# A nanobody against a RidA family protein, one mutation at a time

Our target is a RidA family protein from Actinomycetes: MLVIDNPSTVAAPAGAYSHVARVDVGTGTLLFLSGQIALDDDGALVGPGDMAAQATRVFELIGAILAAHGATLADVVNIRTFLTDMAQLPQYGQVRRRVFTGPPPTSTTVEVSRLFRDGALLEVEVVAAVAAS

Our starting binder is a nanobody of 122 residues: QVQLVESGGGMVQPGGSLRLSCAASGFSITFFAMSWVRRAPGKGPEWVSTIIPGGGKTYYADSVKGRFTISRDNAKNTLYLQMNSLKPEDTALYYCARARGDPLKVSGMSHWGQGTQVTVSS

Backbone model:
């Protein structure tokens, strides 16, 4: 079964895309999430200039999307992080270590010249996997 | 080593108020759906309330809507349940739980505290 939706636990996407796709595979489920940036429910940037505040907001959004599909950040198996300034990696890492306290997911982290919104310091995209109940 | 420790229970008269606390350790509640579940004497567990990460969206069982308020303090890593206008039927052992699966159902809870007793009697 395939479901593509926008959970009510977060604000609607800023454009023509969906927050999550649920793909049932045998007895398990994969959840593919669109990349998140640090926007509040009104679409304003959270924590301008503050990597820790933005990363915290991004992981809160991911957690809220996953919760709507019966998953948590502990179910994340793959994470891709896009930073506008790699010098800020340690500040991102401090938040990320609070999120992933068990075995960490597979990971790619890169620097990019710009993100979807001016002032966004990071964007994070995850895949989560949940075993059938 | 996820741990959840509830406190703040006690005996109260009908119409009274209590505030329950749940101290979490081994993970950050900032990023997880957190719930309260209760077990009345002789009954199975009943979902009470859930708070979602991010915007703080909250959900309540019909039996407690308008009387109970779930909240959290991310800096203290602590979940709260403010219980007002308490009734004898609110008497139960109250558990703090970290949600996995459906956060609005008992079956969706993965980690539990030991509970704090609330007794409402005249």
């Amino acid at each position: 079964m395939l479901v593509i939706d926008n959970p009510s636990t977060v604000a609607a996407p800023a454009g023509a895309y969906s927050h999550v796709a649920r793909v049932d595979v045998g007895t398990g489920t994969l959840l593919f999430l669109s990349g998140q940036i640090a926007l509040d429910d009104d679409g304003a940037l959270v924590g301008p200039g503050d990597m820790a505040a933005q990363a915290t907001r991004v992981f809160e959004l991911i957690g809220a999307i996953l919760a709507a599909h019966g998953a948590t950040l502990a179910d994340v198996v793959n994470i891709r992080t896009f930073l506008t300034d790699m010098a800020q990696l340690p500040q991102y890492g401090q938040v990320r270590r609070r999120v992933f306290t068990g075995p960490p997911p597979t990971s790619t982290t890169v620097e990019v010249s710009r993100l979807f919104r001016d002032g966004a310091l990071l964007e994070v995209e995850v895949v989560a996997a949940v075993a059938a109940s | 080593q996820v741990q959840l420790v509830e406190s703040g229970g006690g005996m109260v008269q009908p119409g009274g108020s209590l505030r329950l606390s749940c101290a979490a350790s081994g993970f950050s509640i900032t990023f997880f759906a957190m719930s309260w579940v209760r077990r009345a004497p002789g009954k199975g567990p009943e979902w009470v309330s859930t708070i979602i990460p991010g915007g703080g969206k909250t959900y309540y069982a019909d039996s407690v809507k308008g009387r109970f308020t779930i909240s959290r303090d991310n800096a203290k890593n602590t979940l709260y349940l403010q219980m007002n206008s308490l009734k004898p039927e609110d008497t139960a052992l109250y558990y703090c739980a970290r949600a996995r699966g459906d956060p609005l159902k008992v079956s969706g809870m993965s980690h539990w505290g030991q509970g704090t007793q609330v007794t409402v009697s005249s």

The site centres on a helical stretch of the target from Thr56 to Ala68, where Gly63 and several alanines offer a surface with little side-chain bulk. Other helical residues, including Leu73, Arg98 and Val99, lie nearby, and loops contribute Thr9, Asp41, Gly70, Thr72 and Thr101. We number each chain sequentially, without an antibody numbering scheme.

At the start, the binder's CDR1 loop sets Phe31 among target Thr56, Phe59, Glu60, Leu73, Arg98 and Val99. In the same loop, Ser28 hydrogen-bonds to Arg98, Thr30 rests against Glu60, and Phe32 against Thr72. From CDR2, Ile52 meets target Thr9 and Ala64, while Pro53 covers Glu60, Gly63 and Ala64. CDR3 reaches target Thr72 and Asp75 through Arg100.

The structures and binding effects we will see are all model predictions, so experiments could tell a different story. We compare each variant with the best design so far, which we call the template.

## 1. P53R

We begin with P53R in CDR2, which is predicted to impair binding severely. Proline lies against target Glu60, Gly63 and Ala64, and with arginine the binder has no reliable placement. A long, charged side chain probably fits poorly so close to the helix. We keep proline.

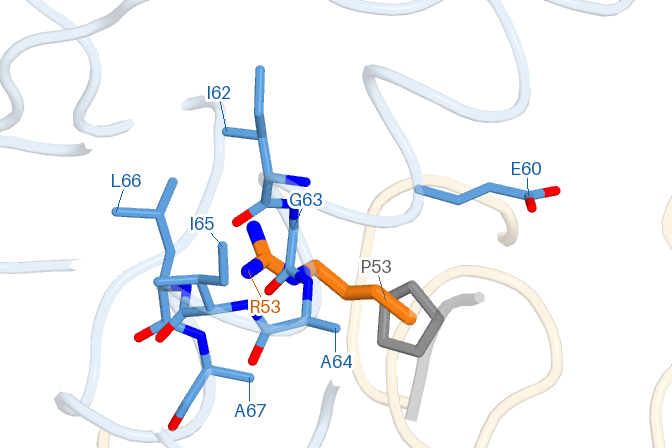
P53R overlaid on the template's pose near target Glu60, Gly63 and Ala64, with the old side chain gray, the new one orange and target residues blue. These views use one predicted model apiece and draw its polar contacts as dashes; the discussion ignores those that don't recur across predictions.

## 2. R100N

In CDR3, R100N is predicted to improve binding. Arginine leans on target Thr72 and forms a salt bridge with Asp75, whereas asparagine only brushes these residues, Gly70 and Ala71. Meanwhile, binder Pro103 comes to rest on target Ala67. The shorter side chain may let the loop settle in a way that outweighs the lost salt bridge. This variant becomes the template.

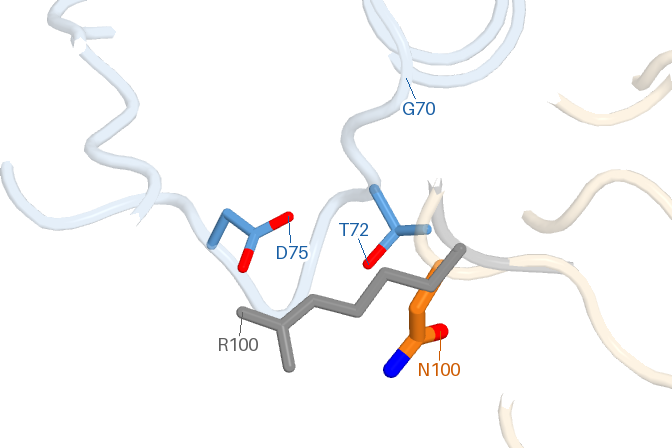
R100N beside target Gly70, Thr72 and Asp75.

## 3. S28A

Predicted binding improves with S28A in CDR1. In the current template, serine only grazes target Arg98, and alanine does the same. The visible gain is nearby, where binder Thr30 forms a hydrogen bond to target Glu60. The serine hydroxyl seems dispensable, and its removal may subtly reposition the loop. We carry Ala28 forward with Asn100.

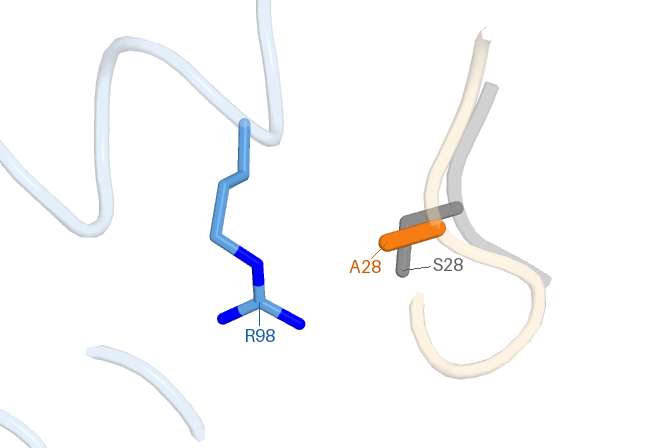
S28A with target Arg98.

## 4. I52W

Back in CDR2, we have I52W, and it is predicted to improve binding. The template's isoleucine sits against target Thr9 alone. Tryptophan extends across Thr9, Ala64, Ala67 and Ala68, with hydrogen bonding to Thr9 and the Ala64 backbone, although binder Pro53 loses its contact with target Glu60.

Small alanines leave room for a broad ring, and the indole NH can donate a hydrogen bond, which isoleucine's side chain cannot. That combination plausibly explains the gain. Trp52 joins the template.

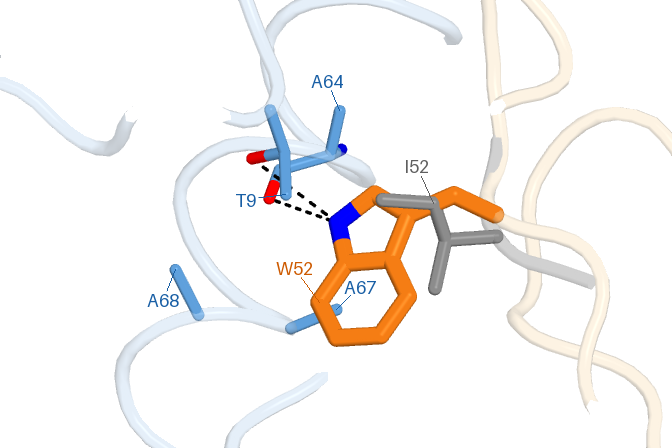
I52W with target Thr9, Ala64, Ala67 and Ala68.

## 5. P103F

P103F, in CDR3, is predicted to impair binding greatly. Proline rests on target Ala67, but phenylalanine finds no lasting contact. Binder Trp52 also loses its hydrogen bonds to target Thr9 and the Ala64 backbone, suggesting that a change in one loop disturbs another. The template keeps Pro103.

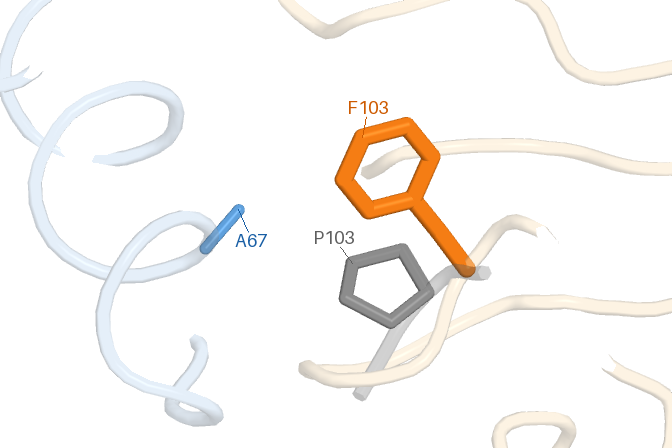
P103F with target Ala67.

## 6. A99K

At the base of CDR3, A99K sharply impairs predicted binding. Alanine and lysine each make only glancing contact with target Thr72, and the backbone of binder Gly26 even gains a hydrogen bond to target Thr101. These contacts do not explain the loss. Alanine stays.

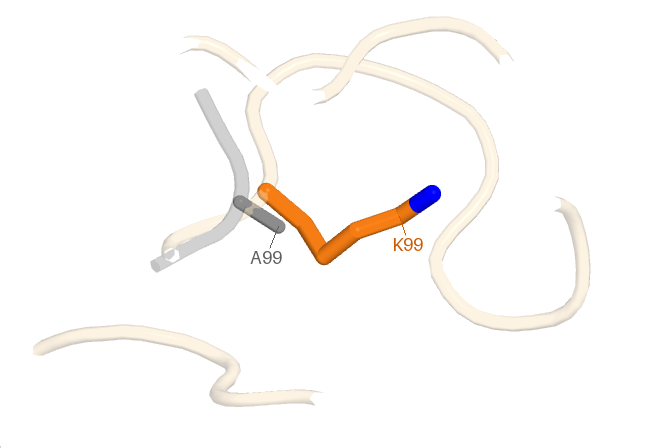
A99K, with no target residue close enough to be drawn.

## 7. F31E

Now take F31E in CDR1: binding is predicted to be heavily impaired. The phenylalanine ring nestles among target Thr56, Phe59, Glu60, Leu73, Arg98 and Val99, while the glutamate variant has no convincing bound arrangement. The likely cost is losing that ring and bringing a negative charge into a largely nonpolar patch beside Glu60. We retain Phe31.

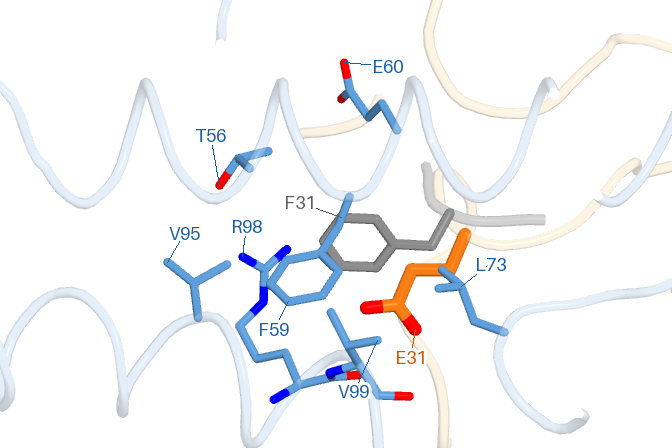
F31E overlaid on the template's pose, among target Thr56, Phe59, Glu60, Leu73, Val95, Arg98 and Val99.

## 8. G54H

The CDR2 mutation G54H is predicted to impair binding by a wide margin. Glycine scarcely reaches target Arg57 and Glu60. Histidine presses against Val10, Leu61 and Ala64, and hydrogen-bonds to Asp41, Arg57 and the Thr9 backbone.

So the contacts look richer, yet they do not account for the outcome. Perhaps the turn needs a backbone shape that glycine adopts easily, or a bulky side chain fits only under strain. Gly54 remains.

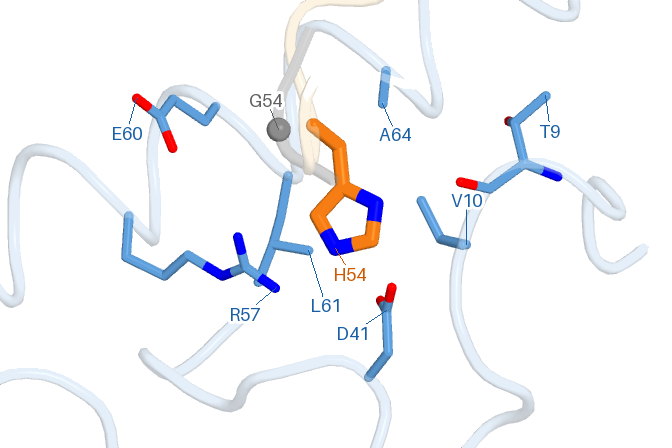
G54H among target Thr9, Val10, Asp41, Arg57, Glu60, Leu61 and Ala64.

## 9. P53S

With P53S, predicted binding is strongly impaired. The template's proline covers target Gly63 and Ala64, and the serine variant cannot be placed with confidence. Because serine is small, bulk alone cannot explain both this result and the arginine one. Proline's nonpolar ring and its restraint on the CDR2 backbone probably matter, and we keep it.

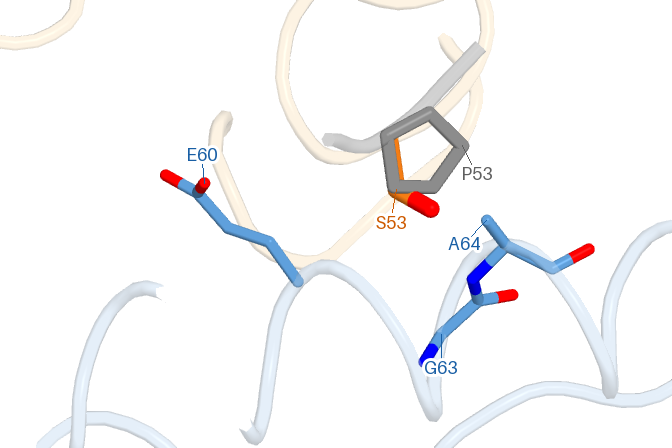
P53S overlaid on the template's pose, with target Glu60, Gly63 and Ala64.

## 10. T30Y

In CDR1, T30Y is predicted to impair binding severely. Tyrosine preserves the hydrogen bond to target Glu60 and adds packing against Thr56 and Glu60. However, neighbouring binder Phe31 loses contact with target Arg98. The new ring may gain its place at the expense of Phe31's fit. Threonine stays in the template.

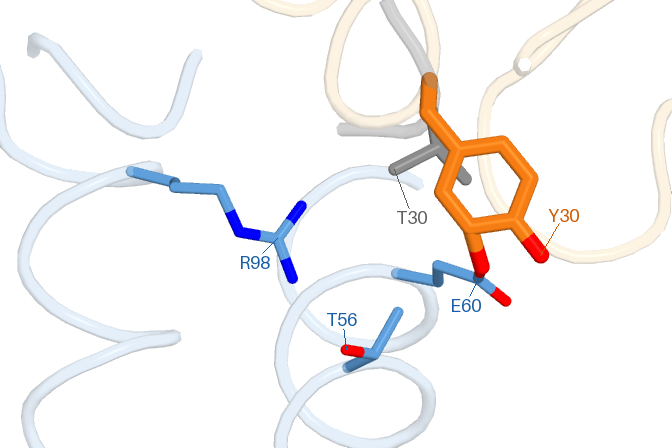
T30Y with target Thr56, Glu60 and Arg98.

## 11. P103I

We return to CDR3 with P103I, which greatly impairs predicted binding. Isoleucine only skims target Ala67, where proline sits firmly. The binder's Gly26 backbone gains a hydrogen bond to target Thr101, but Trp52 loses its bonds to target Thr9 and Ala64, just as with P103F. Being nonpolar is apparently not enough, and proline's shape may help keep Trp52 seated. The template is unchanged.

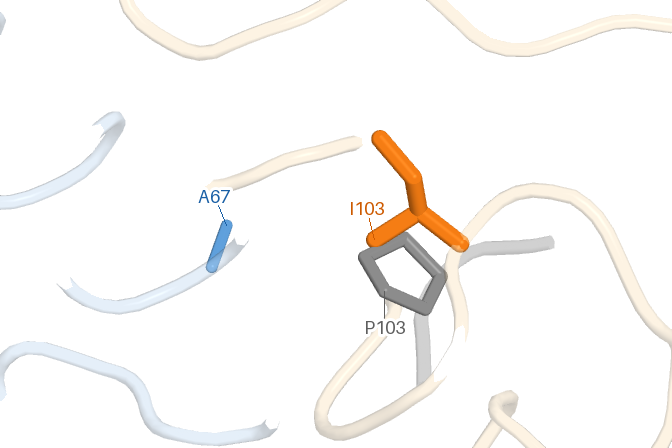
P103I with target Ala67.

## 12. D102T

One residue earlier, D102T is predicted to impair binding, though less drastically. Aspartate and threonine both lie at the fringe of target Gly70, and the binder's Gly26 backbone again picks up a hydrogen bond to target Thr101. The contacts offer no clear cause, though aspartate might support the shape of CDR3. We keep Asp102.

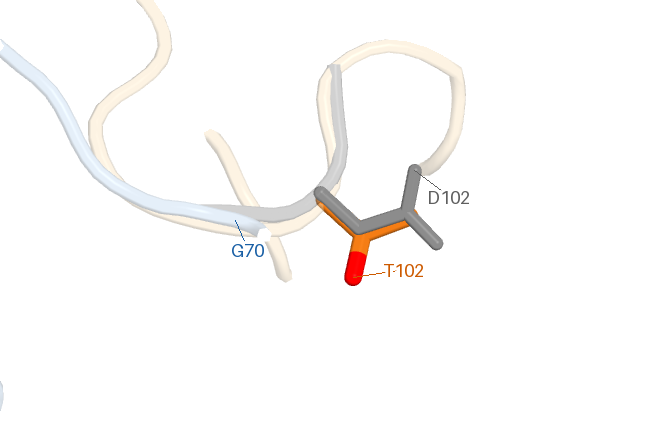
D102T with target Gly70.

## 13. W52M

For W52M, the prediction is a large impairment of binding. Methionine still meets target Thr9, but gives up tryptophan's hydrogen bonds and its coverage of Ala64, Ala67 and Ala68. Isoleucine had the same limited reach, which supports the idea that this CDR2 position benefits from a broad ring with a hydrogen-bond donor. Trp52 stays.

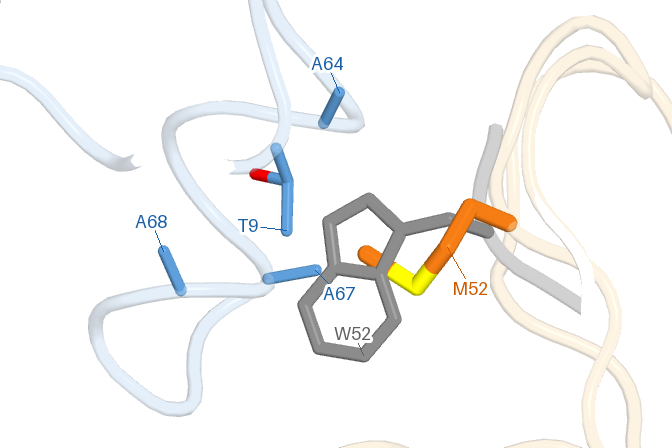
W52M with target Thr9, Ala64, Ala67 and Ala68.

## 14. G55F

G55F, also in CDR2, leaves predicted binding essentially unchanged. Glycine is only in faint contact with target Asp41 and Arg57, while phenylalanine lies against Thr9 and Asp41. There seems to be room for a ring, but these polar partners may offer it little reward. The template retains glycine.

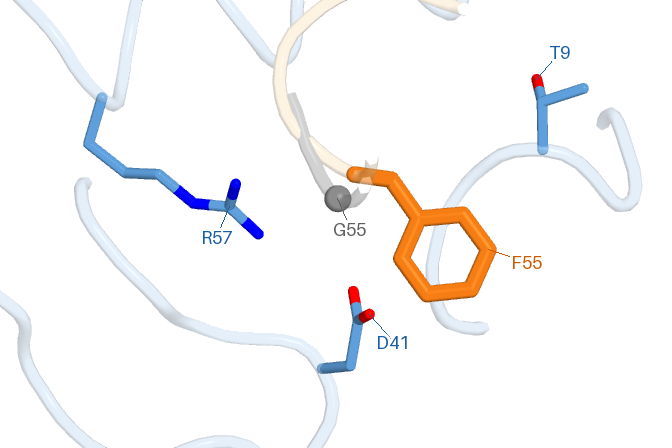
G55F with target Thr9, Asp41 and Arg57.

## 15. G54K

Next door, G54K is predicted to impair binding sharply. Glycine lightly touches target Arg57 and Glu60, and with lysine no dependable complex emerges. Histidine and lysine differ considerably in chemistry, so their shared outcome points to limited space or a need for glycine's backbone freedom. We keep Gly54.

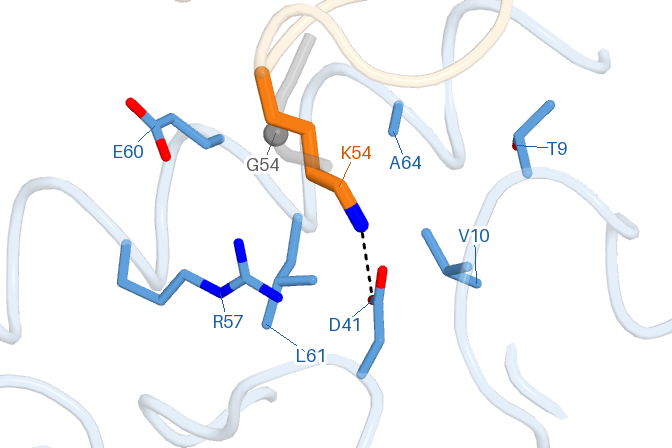
G54K overlaid on the template's pose, among target Thr9, Val10, Asp41, Arg57, Glu60, Leu61 and Ala64.

## 16. P53H

Predicted binding is severely impaired by P53H. In place of proline's close fit on target Gly63 and Ala64, we get a binder whose position is uncertain. Histidine, like arginine and serine, probably cannot reproduce that compact, rigid contact with the helix. Proline remains.

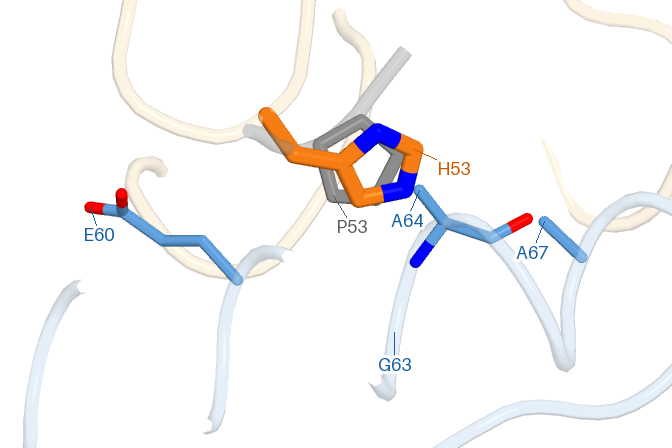
P53H overlaid on the template's pose, with target Glu60, Gly63, Ala64 and Ala67.

## 17. F32D

The CDR1 mutation F32D is predicted to impair binding greatly. Phenylalanine rests on target Thr72, which aspartate hardly reaches, and binder Thr30 loses its hydrogen bond to target Glu60. The ring may both cover the target and brace its own loop, roles a short, charged side chain would fill poorly. We keep Phe32.

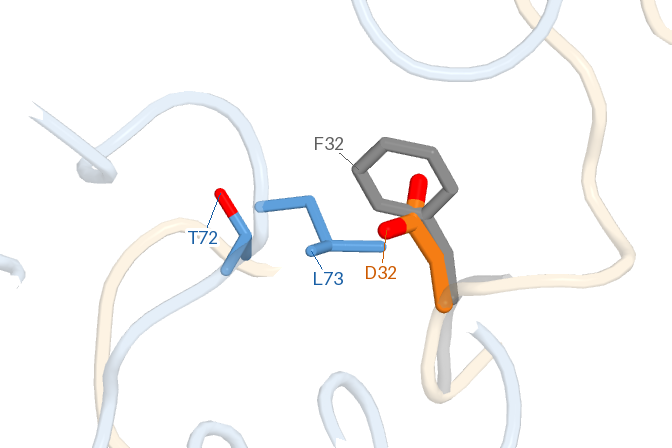
F32D with target Thr72 and Leu73.

## What this target wants from a binder

The best design overall is S28A+I52W+R100N. It is predicted to bind far better than the start, and its interface is modelled with confidence.

Here is its sequence: QVQLVESGGGMVQPGGSLRLSCAASGFAITFFAMSWVRRAPGKGPEWVSTIWPGGGKTYYADSVKGRFTISRDNAKNTLYLQMNSLKPEDTALYYCARANGDPLKVSGMSHWGQGTQVTVSS

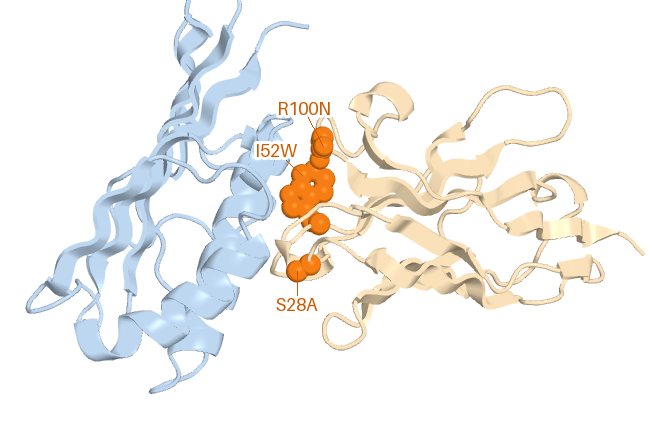
The whole final complex, with the target pale blue, the binder pale orange and the side chains of S28A+I52W+R100N as orange spheres.

The predictions favor aromatic rings and prolines at the heart of this interface. In CDR1, Phe31 occupies the patch around target Phe59, Leu73 and Val99, Phe32 covers target Thr72, and the compact Thr30 hydrogen-bonds to target Glu60. In CDR2, Trp52 spans the alanine-rich helix face and bonds to target Thr9, which binder Lys57 also contacts. Binder Pro53 fits against target Gly63 and Ala64, and binder Pro103 against Ala67.

Around this core, the predictions prefer alanine to serine at binder position 28 and asparagine to arginine at 100. They also favor keeping Gly54, Ala99 and Asp102 despite their sparse contacts, while position 55 accepts phenylalanine without benefit.

They argue against acidic replacements for Phe31 or Phe32, large side chains at 30, 54 or 99, an aliphatic residue at 52, and replacing either proline. Added contacts alone are a poor guide here, so judge a mutation also by what it does to the residues already carrying the interface.